# Designing a minibinder against a Burkholderiales acylphosphatase

The target is an acylphosphatase from Burkholderiales, or possibly one domain of it. The binding site combines two loop segments with neighbouring helix and strand residues.

Target sequence: MNPGDKNEAIECRLVRLRGRVQGVGYRDACLHHARAKGITGWVRNRADGSVEAMLQGSRRELDAMCNWLRDGVPGAWVDALELTQVPPPFDRLDRFERLPSL

Starting 86-residue minibinder: MIDFKEAREGIRKLRKEVRENWDENLIGKFLFEFGEMFKNLLGKKLFREFTYEFSKKIDPGQSFEQRFEDLFDEAERFINELEAKQ

Structure prediction before any mutation:
């Protein structure tokens, strides 16, 4: 199968993760994982104790990333993952970054 | 079926890697590598159980170096308990 033969639409998702997700290396793990998978976007802490992330990639990549975000980080515990699809048009991001806390 | 020998070897190898190559910029890499290794050995259900139990034991006042030692100690304890139930 040739990747260039498929028209994979790039999706954009805004996720909010609640639970024991700050101060446990969650953003560090998210950054590493996203970059290893070619997912672009950002991750940041929020003042309410949640972690917020914007994720851009194919549907398959983002489904896998969100599944991993729920239970893939040792020492973190996710009580809730809130997901919003961001409809096109959206600005395409070319890397994955850690943003300042809000 | 869990390969307990492989699990213990995986834990020892990663503990050595973290100790010998400690770098705060590698925290995410180390967490990812442990998570993928331990999940592959335990399967999703047991890995989720381990993660839940460990998340309750984190002392946010400790350095990440000590947190990694605690992670590896808890992983060994979890493996020992699983084998004892066999």
């Amino acid at each position: 199968m040739n990747p260039g033969d498929k028209n994979e639409a790039i999706e954009c998702r805004l996720v909010r993760l609640r639970g024991r997700v700050q101060g446990v290396g969650y953003r560090d793990a998210c950054l590493h994982h996203a970059r290893a998978k070619g997912i672009t976007g950002w991750v940041r802490n929020r003042a309410d104790g949640s972690v917020e992330a914007m994720l851009q990639g194919s549907r398959r990549e983002l489904d896998a990333m969100c599944n991993w975000l729920r239970d893939g980080v040792p020492g973190a515990w996710v009580d809730a993952l809130e997901l919003t699809q961001v409809p096109p048009p959206f600005d395409r991001l070319d890397r994955f970054e850690r943003l300042p806390s809000l | 079926m869990i390969d307990f020998k492989e699990a213990r070897e995986g834990i020892r190898k990663l503990r050595k890697e973290v100790r010998e190559n400690w770098d705060e910029n590698l925290i995410g890499k180390f967490l990812f590598e442990f998570g993928e290794m331990f999940k592959n050995l335990l399967g999703k259900k047991l890995f989720r159980e381990f993660t839940y139990e460990f998340s309750k034991k984190i002392d946010p006042g400790q350095s990440f170096e000590q947190r990694f030692e605690d992670l590896f100690d808890e992983a060994e304890r979890f493996i020992n308990e699983l084998e004892a139930k066999q």

The target's loops, Gln22 to Gly25 and Asp71 to Ala76, are rich in small residues that leave backbone accessible. Around them lie Asp28, Ala29, His32, His33, Trp68 and Arg70 in helices, and Arg20 and Trp77 in strands.

All structures and binding effects here are computed, not observed. Each candidate mutates the running best binder and is compared with it.

## Phe50 to Trp and Ile58 to Val

Together, these mutations are likely beneficial for binding. In helix 3, Phe50 has no stable target contact, whereas the larger Trp reaches the target's Pro74. At loop position 58, Val keeps Ile's contacts with the target's Val24 and Gly75. The new ring-against-proline contact is a plausible cause, but neither mutation is tested alone. Both are carried forward.

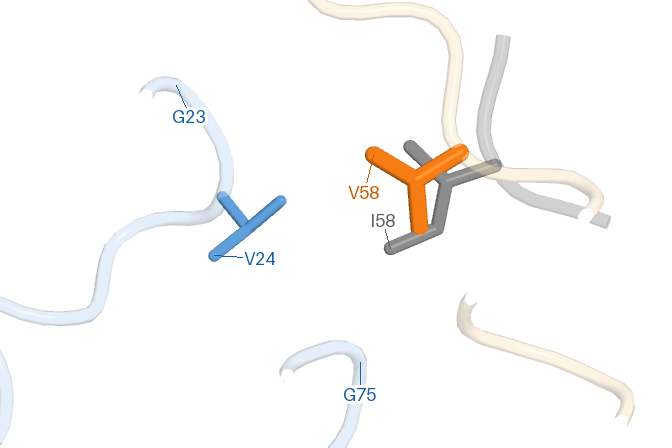
Ile58 to Val, with the old side chain in gray, the new one in orange, and target Gly23, Val24 and Gly75 in blue. The close-ups each come from a single predicted structure, whose polar contacts are dashed; the description keeps to bonds found in a majority of the models.

## Glu49 to Gln

Against the running best, Glu49 to Gln is a predicted tie. This helix 3 position makes no lasting target contact with either side chain, which probably explains why removing its charge matters little. Glu49 stays.

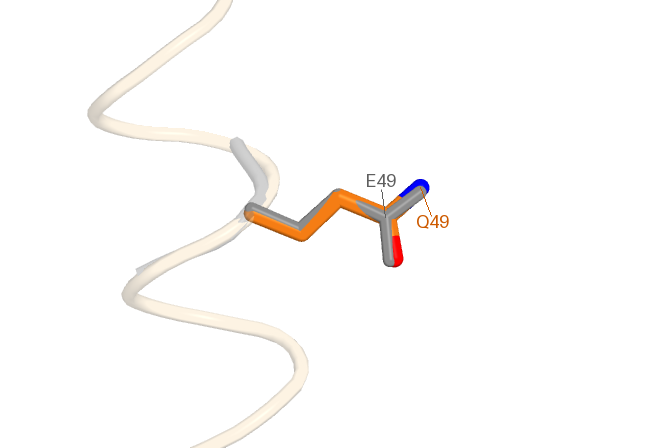
Glu49 to Gln, with no target residue close enough to draw.

## Ile27 to Met and Pro60 to Gly

The bottom line for this pair is poorer predicted binding. Ile27, in helix 2, rests against the target's Asp28, and Met extends that contact to Gly25. Meanwhile, Gly60 gives up Pro's contact with the target's Gly23 and probably loosens the binder's loop. Either mutation could be responsible, and neither is kept.

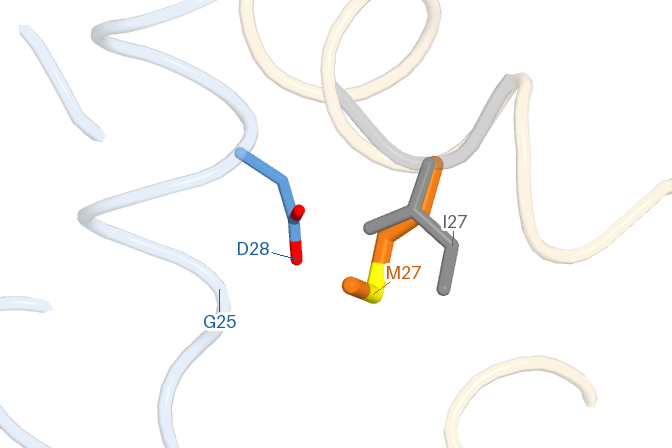
Ile27 to Met beside target Gly25 and Asp28.

## Gly35 to Ala and Arg48 to Pro

These mutations seem to hurt modelled binding badly. Gly35, in helix 2, only grazes the target's Gly72 and Pro74, while Ala sits against Pro74. In helix 3, Arg48 forms a salt bridge with the target's Asp71 and leans on Trp77, but Pro hardly reaches either.

Contacts from binder Phe32 to target Trp68 and from binder Trp50 to target Pro74 also disappear. A lost charge pair and a helix-breaking proline are reasonable suspects, though crowding by Ala35 could contribute. Both mutations are dropped.

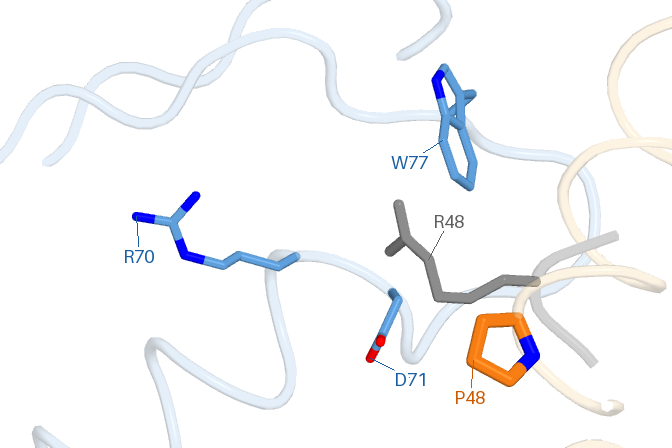
Arg48 to Pro near target Arg70, Asp71 and Trp77.

## Phe47 to Val

This mutation is likely very detrimental to binding. Phe47, in helix 3, only brushes the target's Asp71 and Gly72, and Val makes no stable contact. The binder's Phe32 also loses the target's Trp68. So little direct contact hardly explains so large a drop. Perhaps Val, which branches near the backbone and suits helices poorly, disturbs the local structure. Phe47 stays.

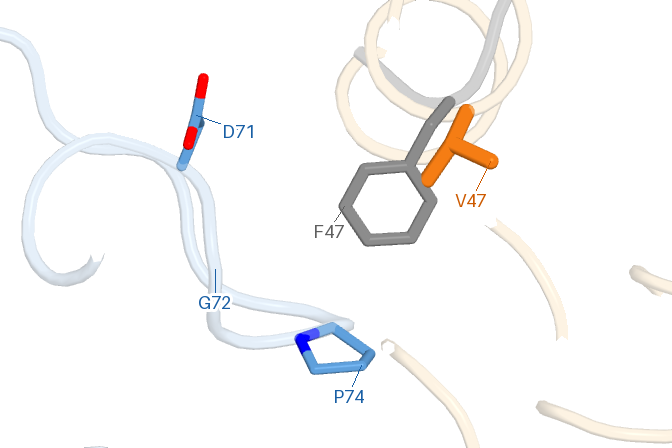
Phe47 to Val near target Asp71, Gly72 and Pro74.

## Arg67 to Lys

Between Lys67 and the running best, the predicted advantage goes to the variant. Both Arg and Lys are positive, and both donate a hydrogen bond from helix 4 to the backbone of the target's Gly23. The contacts therefore do not explain the gain. Lys67 is carried forward.

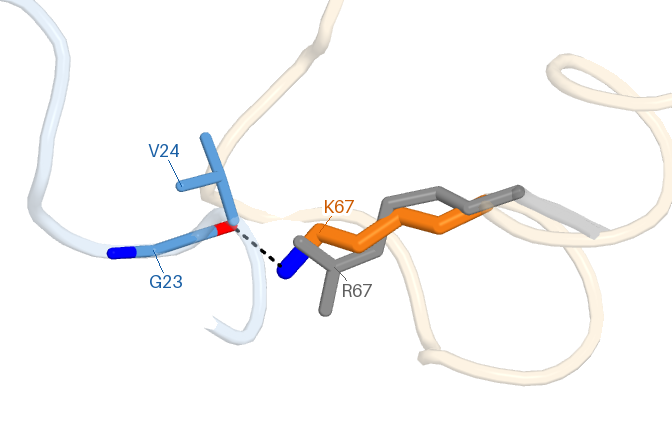
Arg67 to Lys beside target Gly23 and Val24.

## Ile27 to Phe and Phe32 to Met

The upshot for these helix 2 mutations is much poorer predicted binding. Phe27 keeps the contact with the target's Asp28 and adds Gly25. Phe32 lies against the target's His32, His33 and Trp68, and Met loses His33.

Elsewhere, binder Leu31 loses target Ala29, and binder Phe64 loses target Val24. This suggests a shifted fit, possibly from extra bulk at 27, but the two effects cannot be separated. Neither mutation is kept.

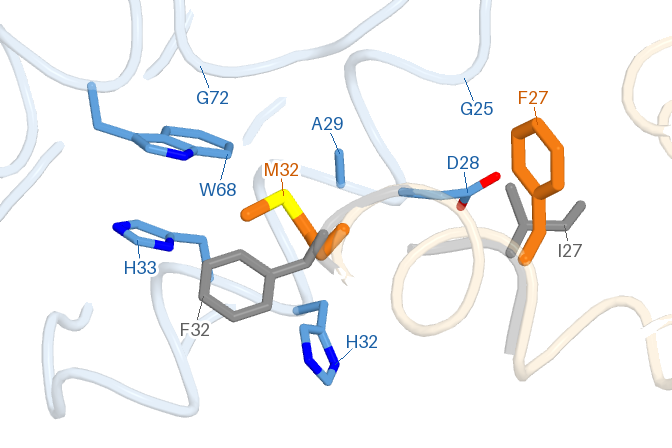
Phe32 to Met and Ile27 to Phe, with target Gly25, Asp28, Ala29, His32, His33, Trp68 and Gly72.

## Lys44 to Phe

This swap seems not to matter for modelled binding. Lys44, in helix 3, just skims the target's Asp71, while Phe makes fuller contact. A nonpolar ring offers a carboxylate little, which may be why closer contact brings no gain. Lys44 stays.

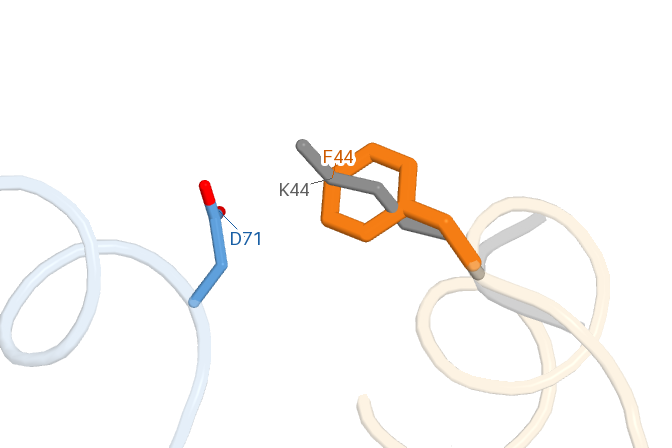
Lys44 to Phe beside target Asp71.

## Phe32 to Gly and Phe47 to Ala

This pair is likely neutral for binding. Gly32 gives up the target's His32, His33 and Trp68. Ala47 loses the contact with the target's Pro74 that Phe47 makes in the running best. The binder's Ser55 gains target Ala76.

The contacts do not explain this tolerance, but neither ring appears indispensable. The earlier drop with Val47 may thus reflect Val itself, since Ala suits a helix well. Neither mutation is kept.

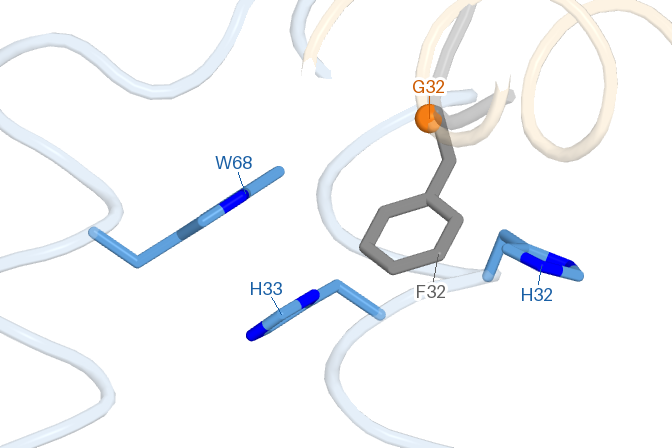
Phe32 to Gly near target His32, His33 and Trp68.

## Gly28 to Arg and Leu31 to Tyr

Here the running best has a large predicted advantage, and the variant cannot be placed reliably on the target. Beforehand, Gly28 lightly touches the target's Asp28, Ala29 and His32, while Leu31 nestles against Gly25, Ala29 and Pro74. Both mutations enlarge the contact face of helix 2, so crowding is plausible at either position. Both are dropped.

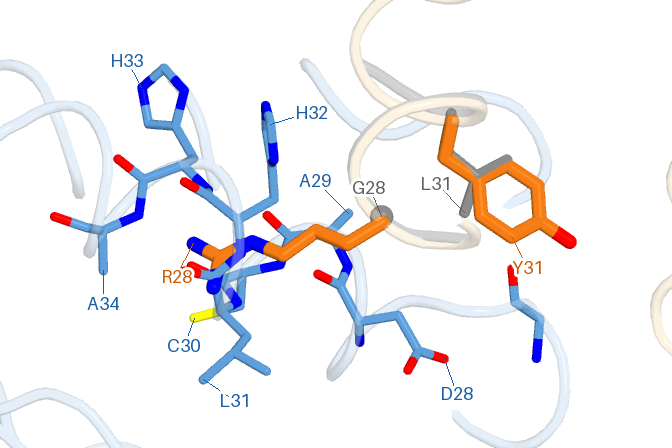
Leu31 to Tyr and Gly28 to Arg laid onto the earlier design's pose, with target residues including Val24, Asp28, Ala29 and His32.

## Lys29 to His and Phe54 to Ala

On balance, these mutations leave predicted binding about the same. In helix 2, His29 meets the target's His32 as Lys does. In helix 3, Ala54 loses Phe's contact with the target's Gly75. Binder Ser55 gains target Ala76, while binder Val58 loses target Val24. The changes may offset each other or simply be minor. Neither mutation is kept.

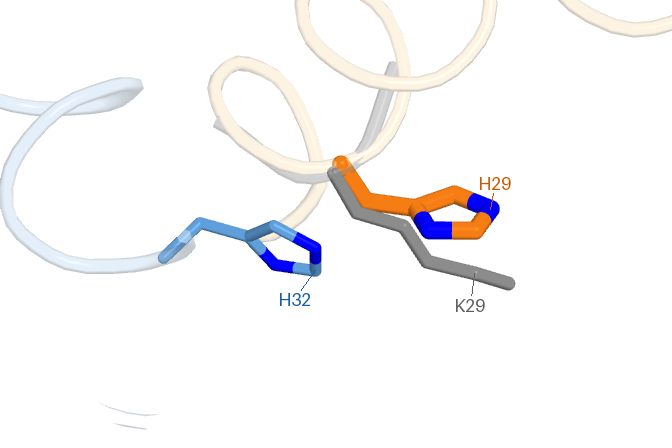
Lys29 to His beside target His32.

## Lys13 to Arg

This mutation appears to make no difference to modelled binding. Position 13, in helix 1, has no stable target contact before or after, and the charge is conserved. Lys13 stays.

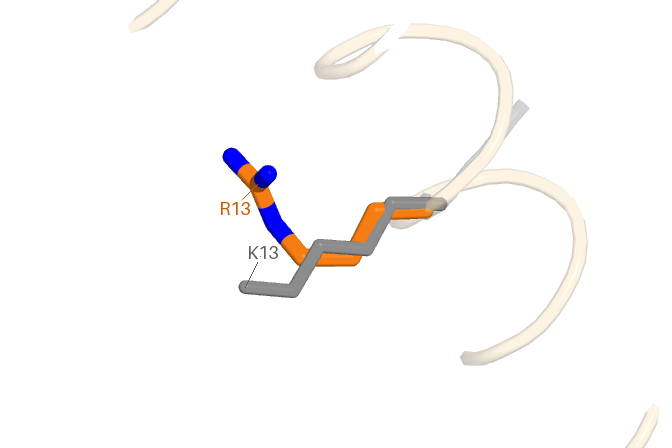
Lys13 to Arg, with no target residue near enough to show.

## Arg12 to Glu

This charge reversal is likely neutral for binding. Neither side chain engages the target from helix 1, so the charge here presumably has little influence on the interface. Arg12 stays.

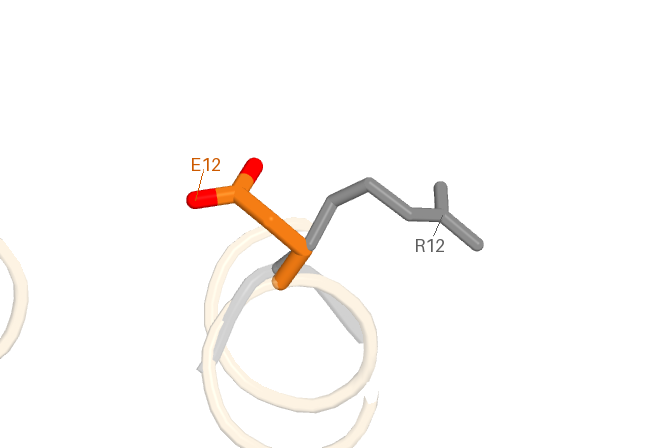
Arg12 to Glu, with no target residue within drawing range.

## Tyr52 to Val

Set against Val52, the running best has the predicted advantage. Tyr52, in helix 3, lies against the target's Trp77, which the shorter Val does not reach. Binder Arg48 also loses Trp77, and binder Leu31 loses target Pro74.

The binder's Ser55 trades its hydrogen bond with the target's Arg20 for one involving backbone, and picks up Gly75. The aromatic pairing may therefore help position neighbouring contacts too. Tyr52 stays.

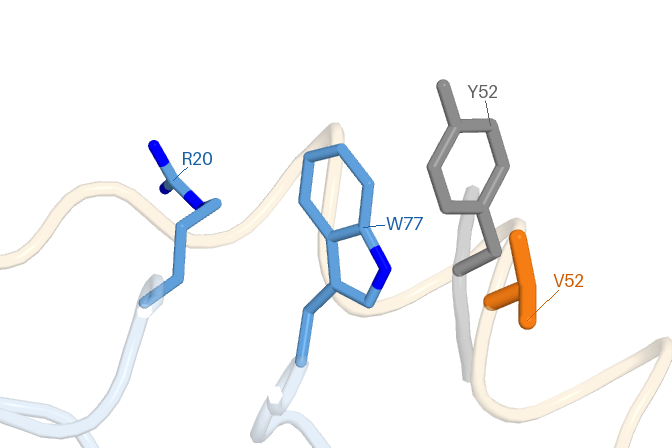
Tyr52 to Val near target Arg20 and Trp77.

## Gly28 to Ser and Lys44 to Asn

The bottom line is far poorer predicted binding, with no dependable placement on the target. Beforehand, Gly28 sits close to the target's Asp28, Ala29 and His32, and Lys44 only grazes Asp71.

Position 44 tolerates Phe, and both candidates that replace Gly28 lose a clear binding arrangement. That suggests even Ser is too large at 28, although no candidate isolates the position. Neither mutation is kept.

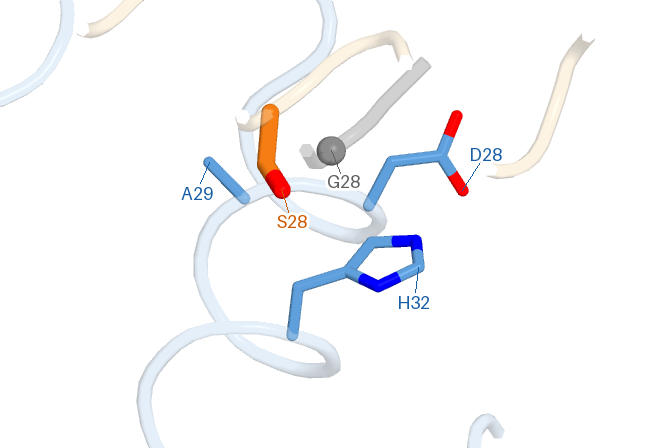
Gly28 to Ser facing target Asp28, Ala29 and His32.

## Thr51 to Asn

This mutation seems to help modelled binding. Thr51, in helix 3, makes only glancing contact with the target from Val73 to Trp77. Asn hydrogen-bonds to the backbone of Val73, Gly75 and Ala76 and rests against Pro74. Its amide can both donate and accept hydrogen bonds, which probably suits this exposed loop.

Binder Ser55 gains target Gly75 and Ala76, while binder Leu31 loses target Pro74. Asn51 is carried forward.

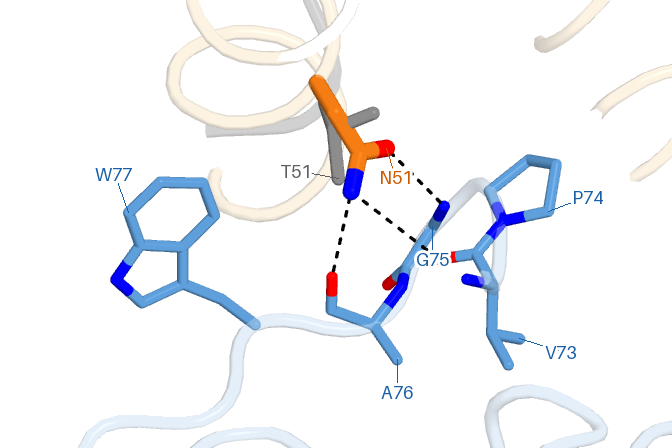
Thr51 to Asn beside target Val73, Pro74, Gly75, Ala76 and Trp77.

## The resulting design

The best design overall carries Phe50 to Trp, Thr51 to Asn, Ile58 to Val and Arg67 to Lys. It is predicted to bind far better than the start, with a confidently modelled interface.

Final sequence: MIDFKEAREGIRKLRKEVRENWDENLIGKFLFEFGEMFKNLLGKKLFREWNYEFSKKVDPGQSFEQKFEDLFDEAERFINELEAKQ

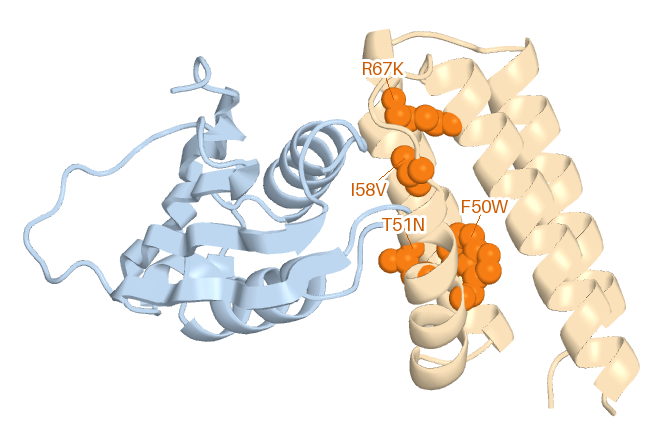
The final complex, with the target in pale blue, the binder in pale orange, and side chains that differ from the start as orange spheres.

## What this target wants from a binder

The predictions favor polar side chains that meet the target's loop backbone: Asn51 at Val73, Gly75 and Ala76, and Lys67 at Gly23. They also favor an aromatic Tyr52 against the target's Trp77. With less certainty, because the evidence comes from paired mutations, they favor Trp50 over the target's Pro74, Val58 near its Val24, and a positive Arg48 opposite its Asp71.

On helix 2, the models favor a close fit, with Gly28 and the aliphatic Ile27 and Leu31 facing the target's Gly25, Asp28 and Ala29. Candidates that add bulk at these positions fare worse, always alongside a second mutation. Val47, Val52, and Pro48 combined with Ala35 are also best avoided. Binder positions 12, 13 and 49 appear tolerant, and added contact alone, as with Phe44, need not improve predicted binding.